The target is 50S ribosomal protein L17: MRHRKNFYKLKRKRSHRKCLLSNLAYNLIKYKIIRTTLIKAKSLRQYLEPILTKSKINTINNIRLVLKYLKNKVIINYLFNKIGPIIKKRNGGYLRIIKTNNRIGDNSKMALIMFVDKIL

The starting binder is a nanobody, numbered sequentially along its chain: QVQLVESGGGVVQPGRSLRLSCAASGFDLLIVWMGWYRQAPGKQRELVASINIISGSINYADSVKGRFTISRDNSKNTMYLQMNSLKPEDTAVYYCATRVFPDGENRPEWHWGQGTQVTVSS

Backbone model:
Amino acid sequence: MRHRKNFYKLKRKRSHRKCLLSNLAYNLIKYKIIRTTLIKAKSLRQYLEPILTKSKINTINNIRLVLKYLKNKVIINYLFNKIGPIIKKRNGGYLRIIKTNNRIGDNSKMALIMFVDKIL
Amino acid sequence: QVQLVESGGGVVQPGRSLRLSCAASGFDLLIVWMGWYRQAPGKQRELVASINIISGSINYADSVKGRFTISRDNSKNTMYLQMNSLKPEDTAVYYCATRVFPDGENRPEWHWGQGTQVTVSS
């Protein structure tokens, strides 16, 4: 019983994190700049950088791989057709994180995460 | 909530100058981008000049390069557009725009001023 409860907690936490990161990735691709906690921004960069590398080459295989992480077909189409070509010359380091003032209320460390290349 | 107030529009002869101002006010502002758009009658709204607050980068439309200068005063949350050598083609309603993050949420918002008329006629 104790092992099963720990398994559910770990599984729920891992699934919750993937859902959070998928939503943050969607918003970053859509808005090109987002604000979140510093911890979440760093996690998002780790999550999204490999996906951005695949987006540079518009193939069926790369689309299928990206679909596992970004479950919205509209944002995936935007990623491959608009963002991929712009970042194509870059080899990693597609995203920049800039610390901002701590959030009032809970004093959380906040950051902006954005594309290095101008996509606006 | 963010509020933008434009001023400085008017009627001028070709070759003359105008200076537009945009004062931004609001609670808990994190402004990441400021700019000027214009819309001539029957045309789509177009970007004229902008400042990326994060990078400091300034961008101009090709039609205004060398004639218009964008600047800002950080102490007053005020942006300016100095418009020199005005042409009849510059006649439009000019809109101040900002991109801000309200309440530390992960989504930026666009905010627009009411617009100020600039008319260049002989």

All structures and effects on binding here are computed predictions, not measurements.

What does F101N+N106D do in the binder's CDR3 loop? It is predicted to weaken binding greatly. In the starting design, our parent sequence until a mutant improves on it, F101 rests against target I33, I34, R35 and L112, while N106 makes a backbone-to-backbone hydrogen bond with R35. The mutant cannot be placed reliably. Losing an aromatic ring from a largely hydrophobic patch is a likely cause, though N106D may contribute.

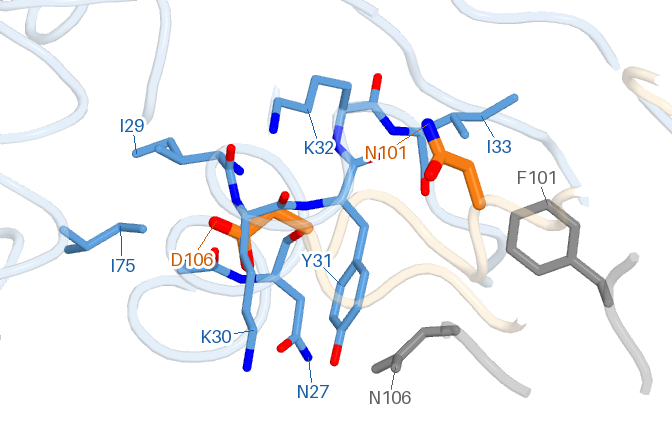
F101N+N106D overlaid on the parent's pose, with old side chains in gray, new ones in orange and target residues, including N27, Y31 and I33, in blue. Dashes in these pictures mark polar contacts in a single prediction; the description keeps to bonds found in a majority of the models.

How does N59S+F101Y+R107Y compare? Predicted affinity is far lower, with no dependable pose. Binder N59 has no stable contact to lose, but F101 sits on the hydrophobic patch and R107 lies against target Y31. An added hydroxyl at 101 may be costly to bury, although this mutant cannot separate that from the other changes.

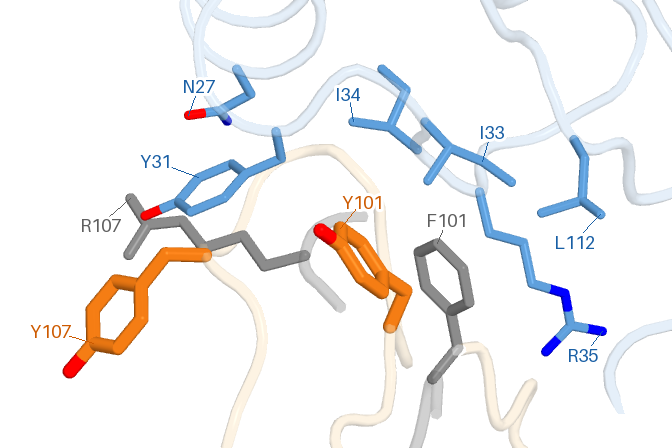
F101Y and R107Y, with target Y31, I33, I34, R35 and L112.

What about N59F alone, in CDR2? Predicted binding is essentially unchanged. Neither asparagine nor phenylalanine makes a lasting contact here, so the extra hydrophobic surface apparently has nothing to cover. The parent sequence stays.

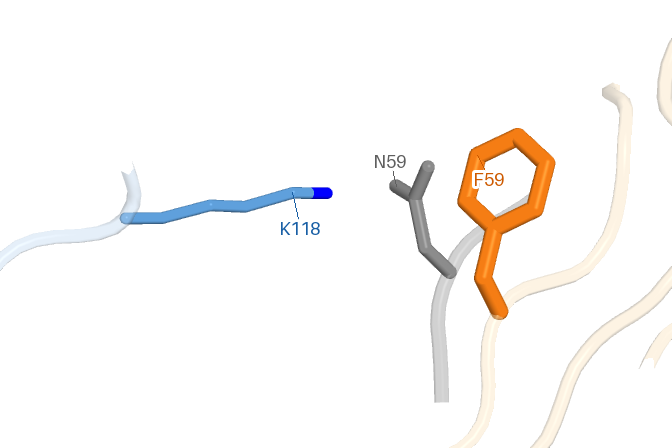
N59F, shown with target K118.

Does D103E in CDR3 make a difference? This mutant is expected to bind about as well as the parent sequence, and it is not kept. Aspartate has no consistent partner, and the longer glutamate only grazes target I104, which offers nothing to its charge.

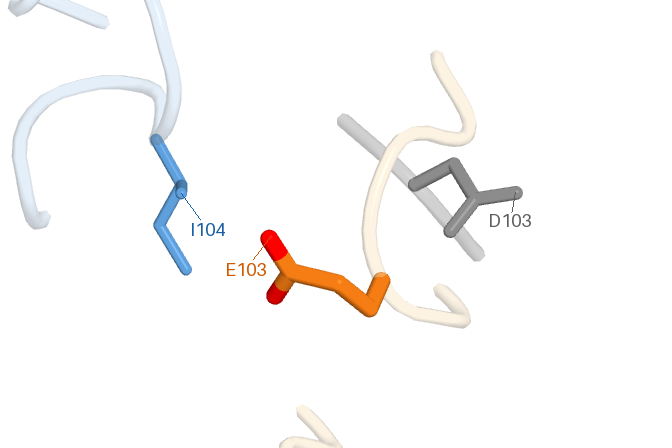
D103E, shown with target I104.

What happens with L30N+I54L? The pair is predicted to weaken binding sharply, leaving no trustworthy pose. In the parent sequence, L30 in CDR1 touches target R35 and L112, and I54 in CDR2 touches L112 and M114. One mutation makes a greasy side chain polar and the other moves a branch point. Either could spoil the fit against these target strands.

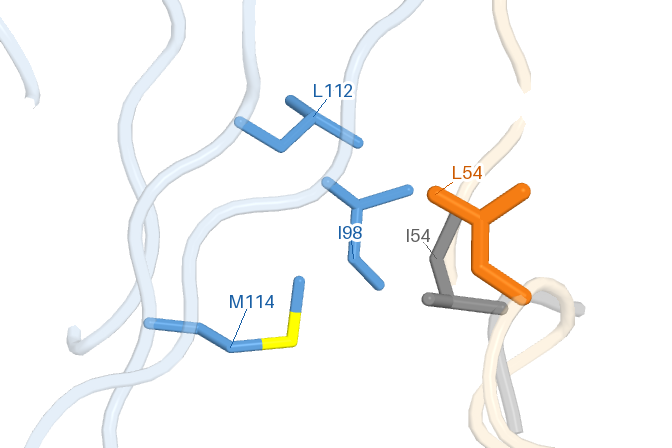
I54L, with target I98, L112 and M114.

How does the binder respond to N106E? Predicted affinity is higher. Glutamate preserves the backbone hydrogen bond with target R35 and adds a hydrogen bond to target N27, plausibly because it reaches farther than asparagine. This mutant becomes the parent sequence.

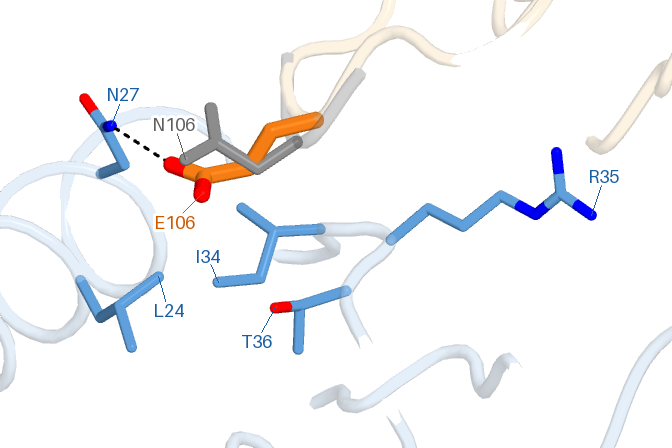
N106E, with target N27, I34, R35 and T36.

Where does G104Y+E106G lead? It is expected to be a stronger binder, and both mutations are carried forward. Binder G104 only brushes target R35, whereas tyrosine lies against R35, R103 and M110 and hydrogen bonds to the backbone of I104. A broad ring is well suited to arginine and methionine side chains.

Binder G106 gives up the bond to target N27 but retains the backbone link to R35. Between the mutations, binder E105 now packs against target T36 and forms salt bridges with K40 and R103. Glycine's flexibility may help the loop settle this way, but the gain belongs to the pair.

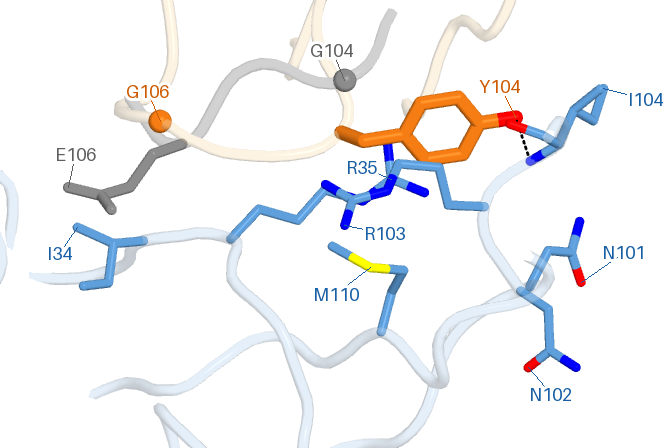
G104Y+E106G, with target R35, R103, I104 and M110.

What is the effect of L30I+Y104G? It is predicted to weaken binding. Isoleucine at binder position 30 still meets target R35 but trades L112 for T100. Glycine at 104 makes a backbone hydrogen bond to R35 in place of all the tyrosine's packing, and binder R99 loses its bond to the backbone of target Y31. Reduced packing is a reasonable explanation, with either mutation possibly responsible.

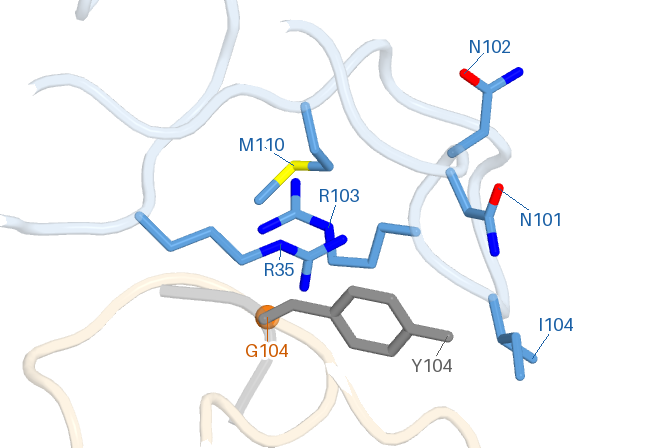
Y104G, with target R35, R103, I104 and M110.

How does D28W+R99I+F101M fare? This is expected to be a much weaker binder. Position 28 has no steady partner before or after. Isoleucine at 99 cannot make arginine's hydrogen bond to the backbone of target Y31, while M101 reaches the same residues as phenylalanine. Elsewhere, binder Y104 comes away from target R35, R103 and M110. New contacts, from binder V32 to target I33 and from binder P102 and D103 to target R35, suggest a rearranged loop that fits less well overall.

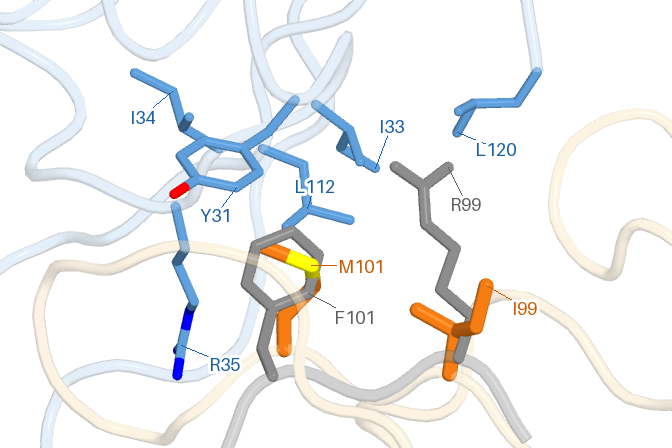
F101M and R99I, with target Y31, I33, R35 and L112.

And L30Y+D103Y+E105T? Predicted affinity falls steeply. Binder Y30 keeps leucine's partners and adds target T100, but Y103 exchanges a backbone hydrogen bond to target R35 for a glancing touch on R103. Short, neutral T105 loses glutamate's contacts with target T36, K40 and R103, and binder Y104 loses its packing too. The damage appears to center on CDR3, including its pairing with the target's positive charges.

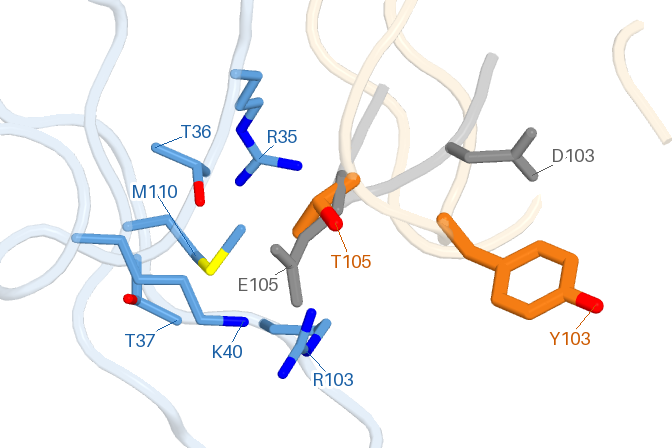
E105T and D103Y, with target R35, T36, K40 and R103.

What comes of R99V+Y104D+E105Q? Binding is predicted to be far weaker, and the mutant finds no convincing position on the target. Together these mutations remove the arginine that bonds to target Y31, the ring that covers R35, R103 and M110, and the charge at 105 that pairs with K40 and R103. Their individual costs cannot be separated.

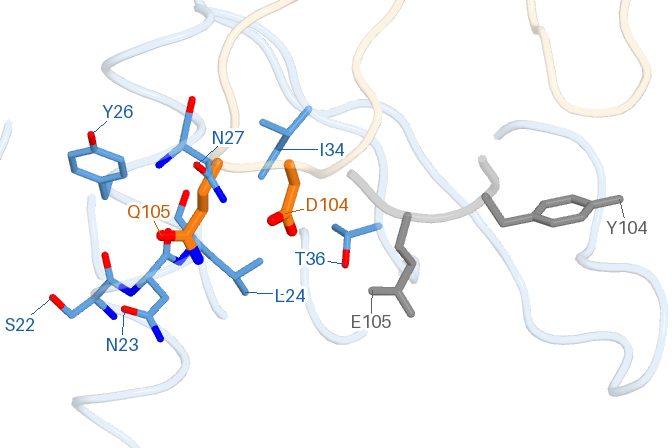
Y104D and E105Q overlaid on the parent's pose, with target residues including N23, N27, I34 and T36.

Does D28G+V32I+D103E change the picture? It is predicted to strengthen binding and becomes the parent sequence. In CDR1, G28 makes a backbone hydrogen bond to target R35 that aspartate lacks. Binder V32 only skims target L112, while the larger I32 settles against I33. E103 keeps the backbone bond to R35 that D103 makes by this stage. Since D103E alone is neutral in the starting design, the CDR1 mutations seem the likelier contributors, though neither is tested alone.

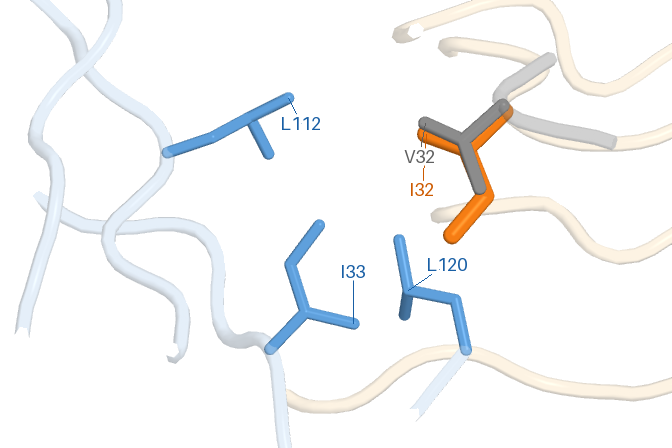
V32I, with target I33, L112 and L120.

What do the lysines of G106K+R107K bring? Predicted affinity is much lower. Binder K106 loses the backbone pairing with target R35, and K107 still leans on target Y31 but lacks the hydrogen bond arginine makes there in the parent sequence. The links from binder G28, R99 and E105 to target R35, Y31 and R103, respectively, also disappear. Extra positive charge near a basic surface, or the loss of glycine's flexibility, could be displacing the loop.

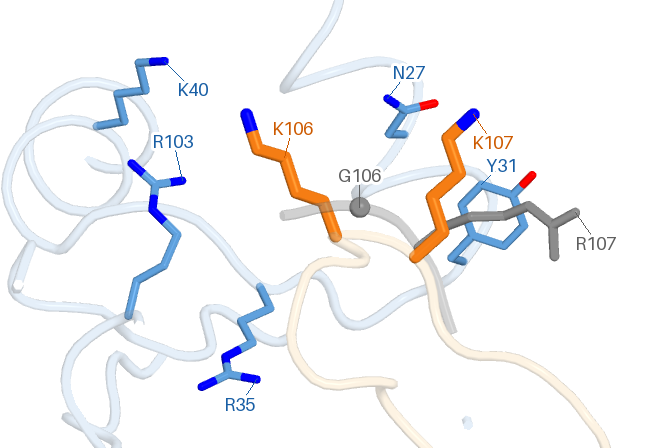
G106K+R107K, with target Y31, R35, K40 and R103.

How about the tryptophans of L30W+E103W? The mutant is expected to be a far weaker binder. W30 touches target T100 and N101, abandoning leucine's contacts with R35 and L112. W103 rests on target R103 but loses the backbone bond to R35. Binder Y104 also leaves R35, and R99 releases target Y31. The large rings seem to find surface of their own at the expense of the surrounding fit.

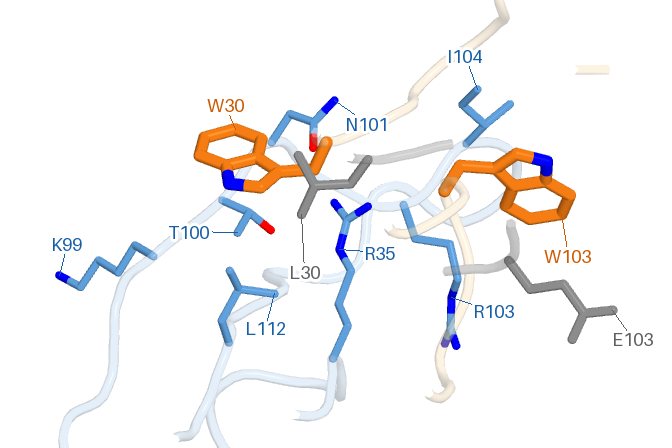
L30W+E103W, with target R35, T100, N101, R103 and L112.

Where does L30I+R99V+Y104D land? It is predicted to weaken binding. Binder I30 again misses target L112, V99 loses the bond to Y31, and G28 lets go of R35. D104 gives up tyrosine's packing on target R35 and M110 but forms a salt bridge with R103 and a backbone bond to R35. Binder P102 also gains a bond to R35, and E103 engages target R103 and I104. These mostly polar gains apparently fall short of replacing what is lost.

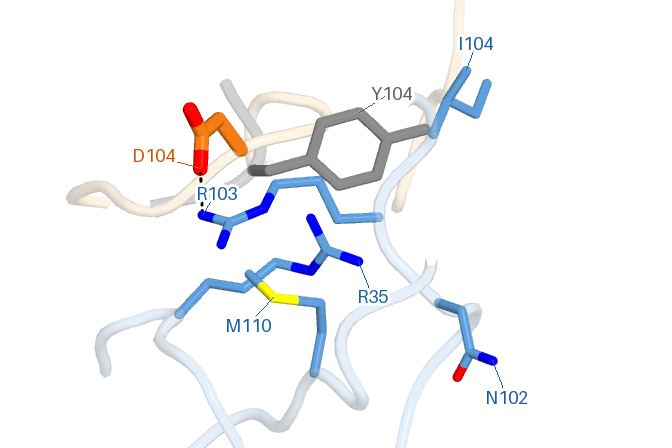
Y104D, with target R35, R103, I104 and M110.

What does G106Y do by itself? Predicted affinity is lower. Both residues make the same backbone hydrogen bond with target R35, so the contacts do not explain the drop. This version of the loop may favor a shape that glycine adopts more easily.

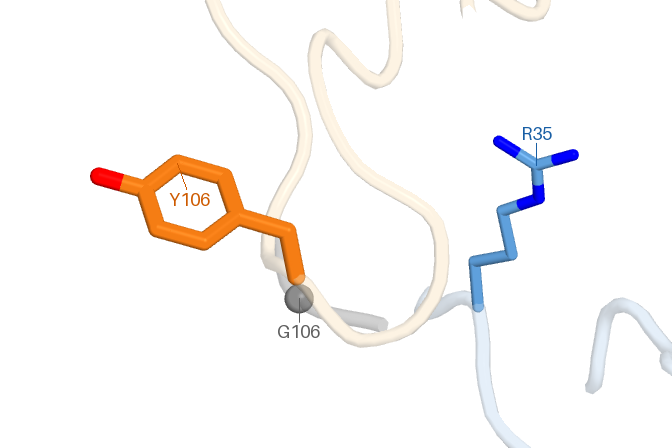
G106Y, shown with target R35.

The best design overall carries D28G+V32I+D103E+G104Y+N106G relative to the start. It is expected to be a much stronger binder, and its interface is modelled with confidence.

Its sequence is: QVQLVESGGGVVQPGRSLRLSCAASGFGLLIIWMGWYRQAPGKQRELVASINIISGSINYADSVKGRFTISRDNSKNTMYLQMNSLKPEDTAVYYCATRVFPEYEGRPEWHWGQGTQVTVSS

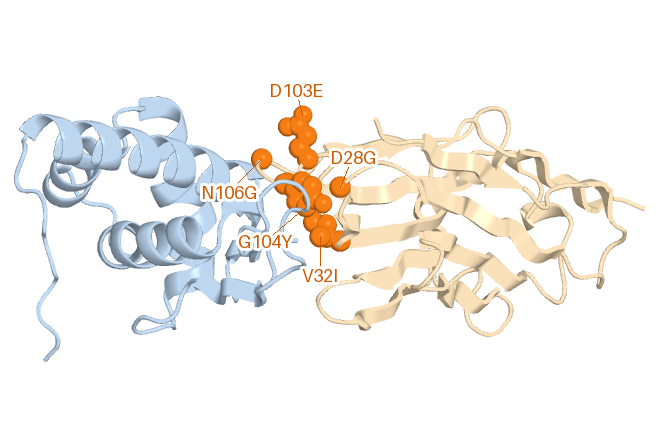
The final complex, with the target in pale blue, the binder in pale orange and side chains that differ from the start as orange spheres.

Against L17, the predictions favor a binder that covers the hydrophobic strand surface and surrounds target R35. Binder F101 supplies an aromatic ring over target I33, I34, R35 and L112, supported by medium-sized aliphatic side chains: L30 on R35, T100 and L112, I32 on I33, and I54 on M114. Binder positions 28, 103 and 106 hold R35 through their backbones, with glycine in the best design at 28 and 106 and either acidic residue serving at 103.

Around that core, they favor tyrosine at binder position 104 against target R35, R103 and M110, glutamate at 105 facing K40 and R103, and arginines at 99 and 107 bonding to Y31. They disfavor tyrosine in place of glycine at 106. On the evidence of combined mutations only, they also argue against polar replacements at 30 or 101, large rings at 30 and 103, lysines at 106 and 107, and removing the arginine at 99, the ring at 104 or the charge at 105.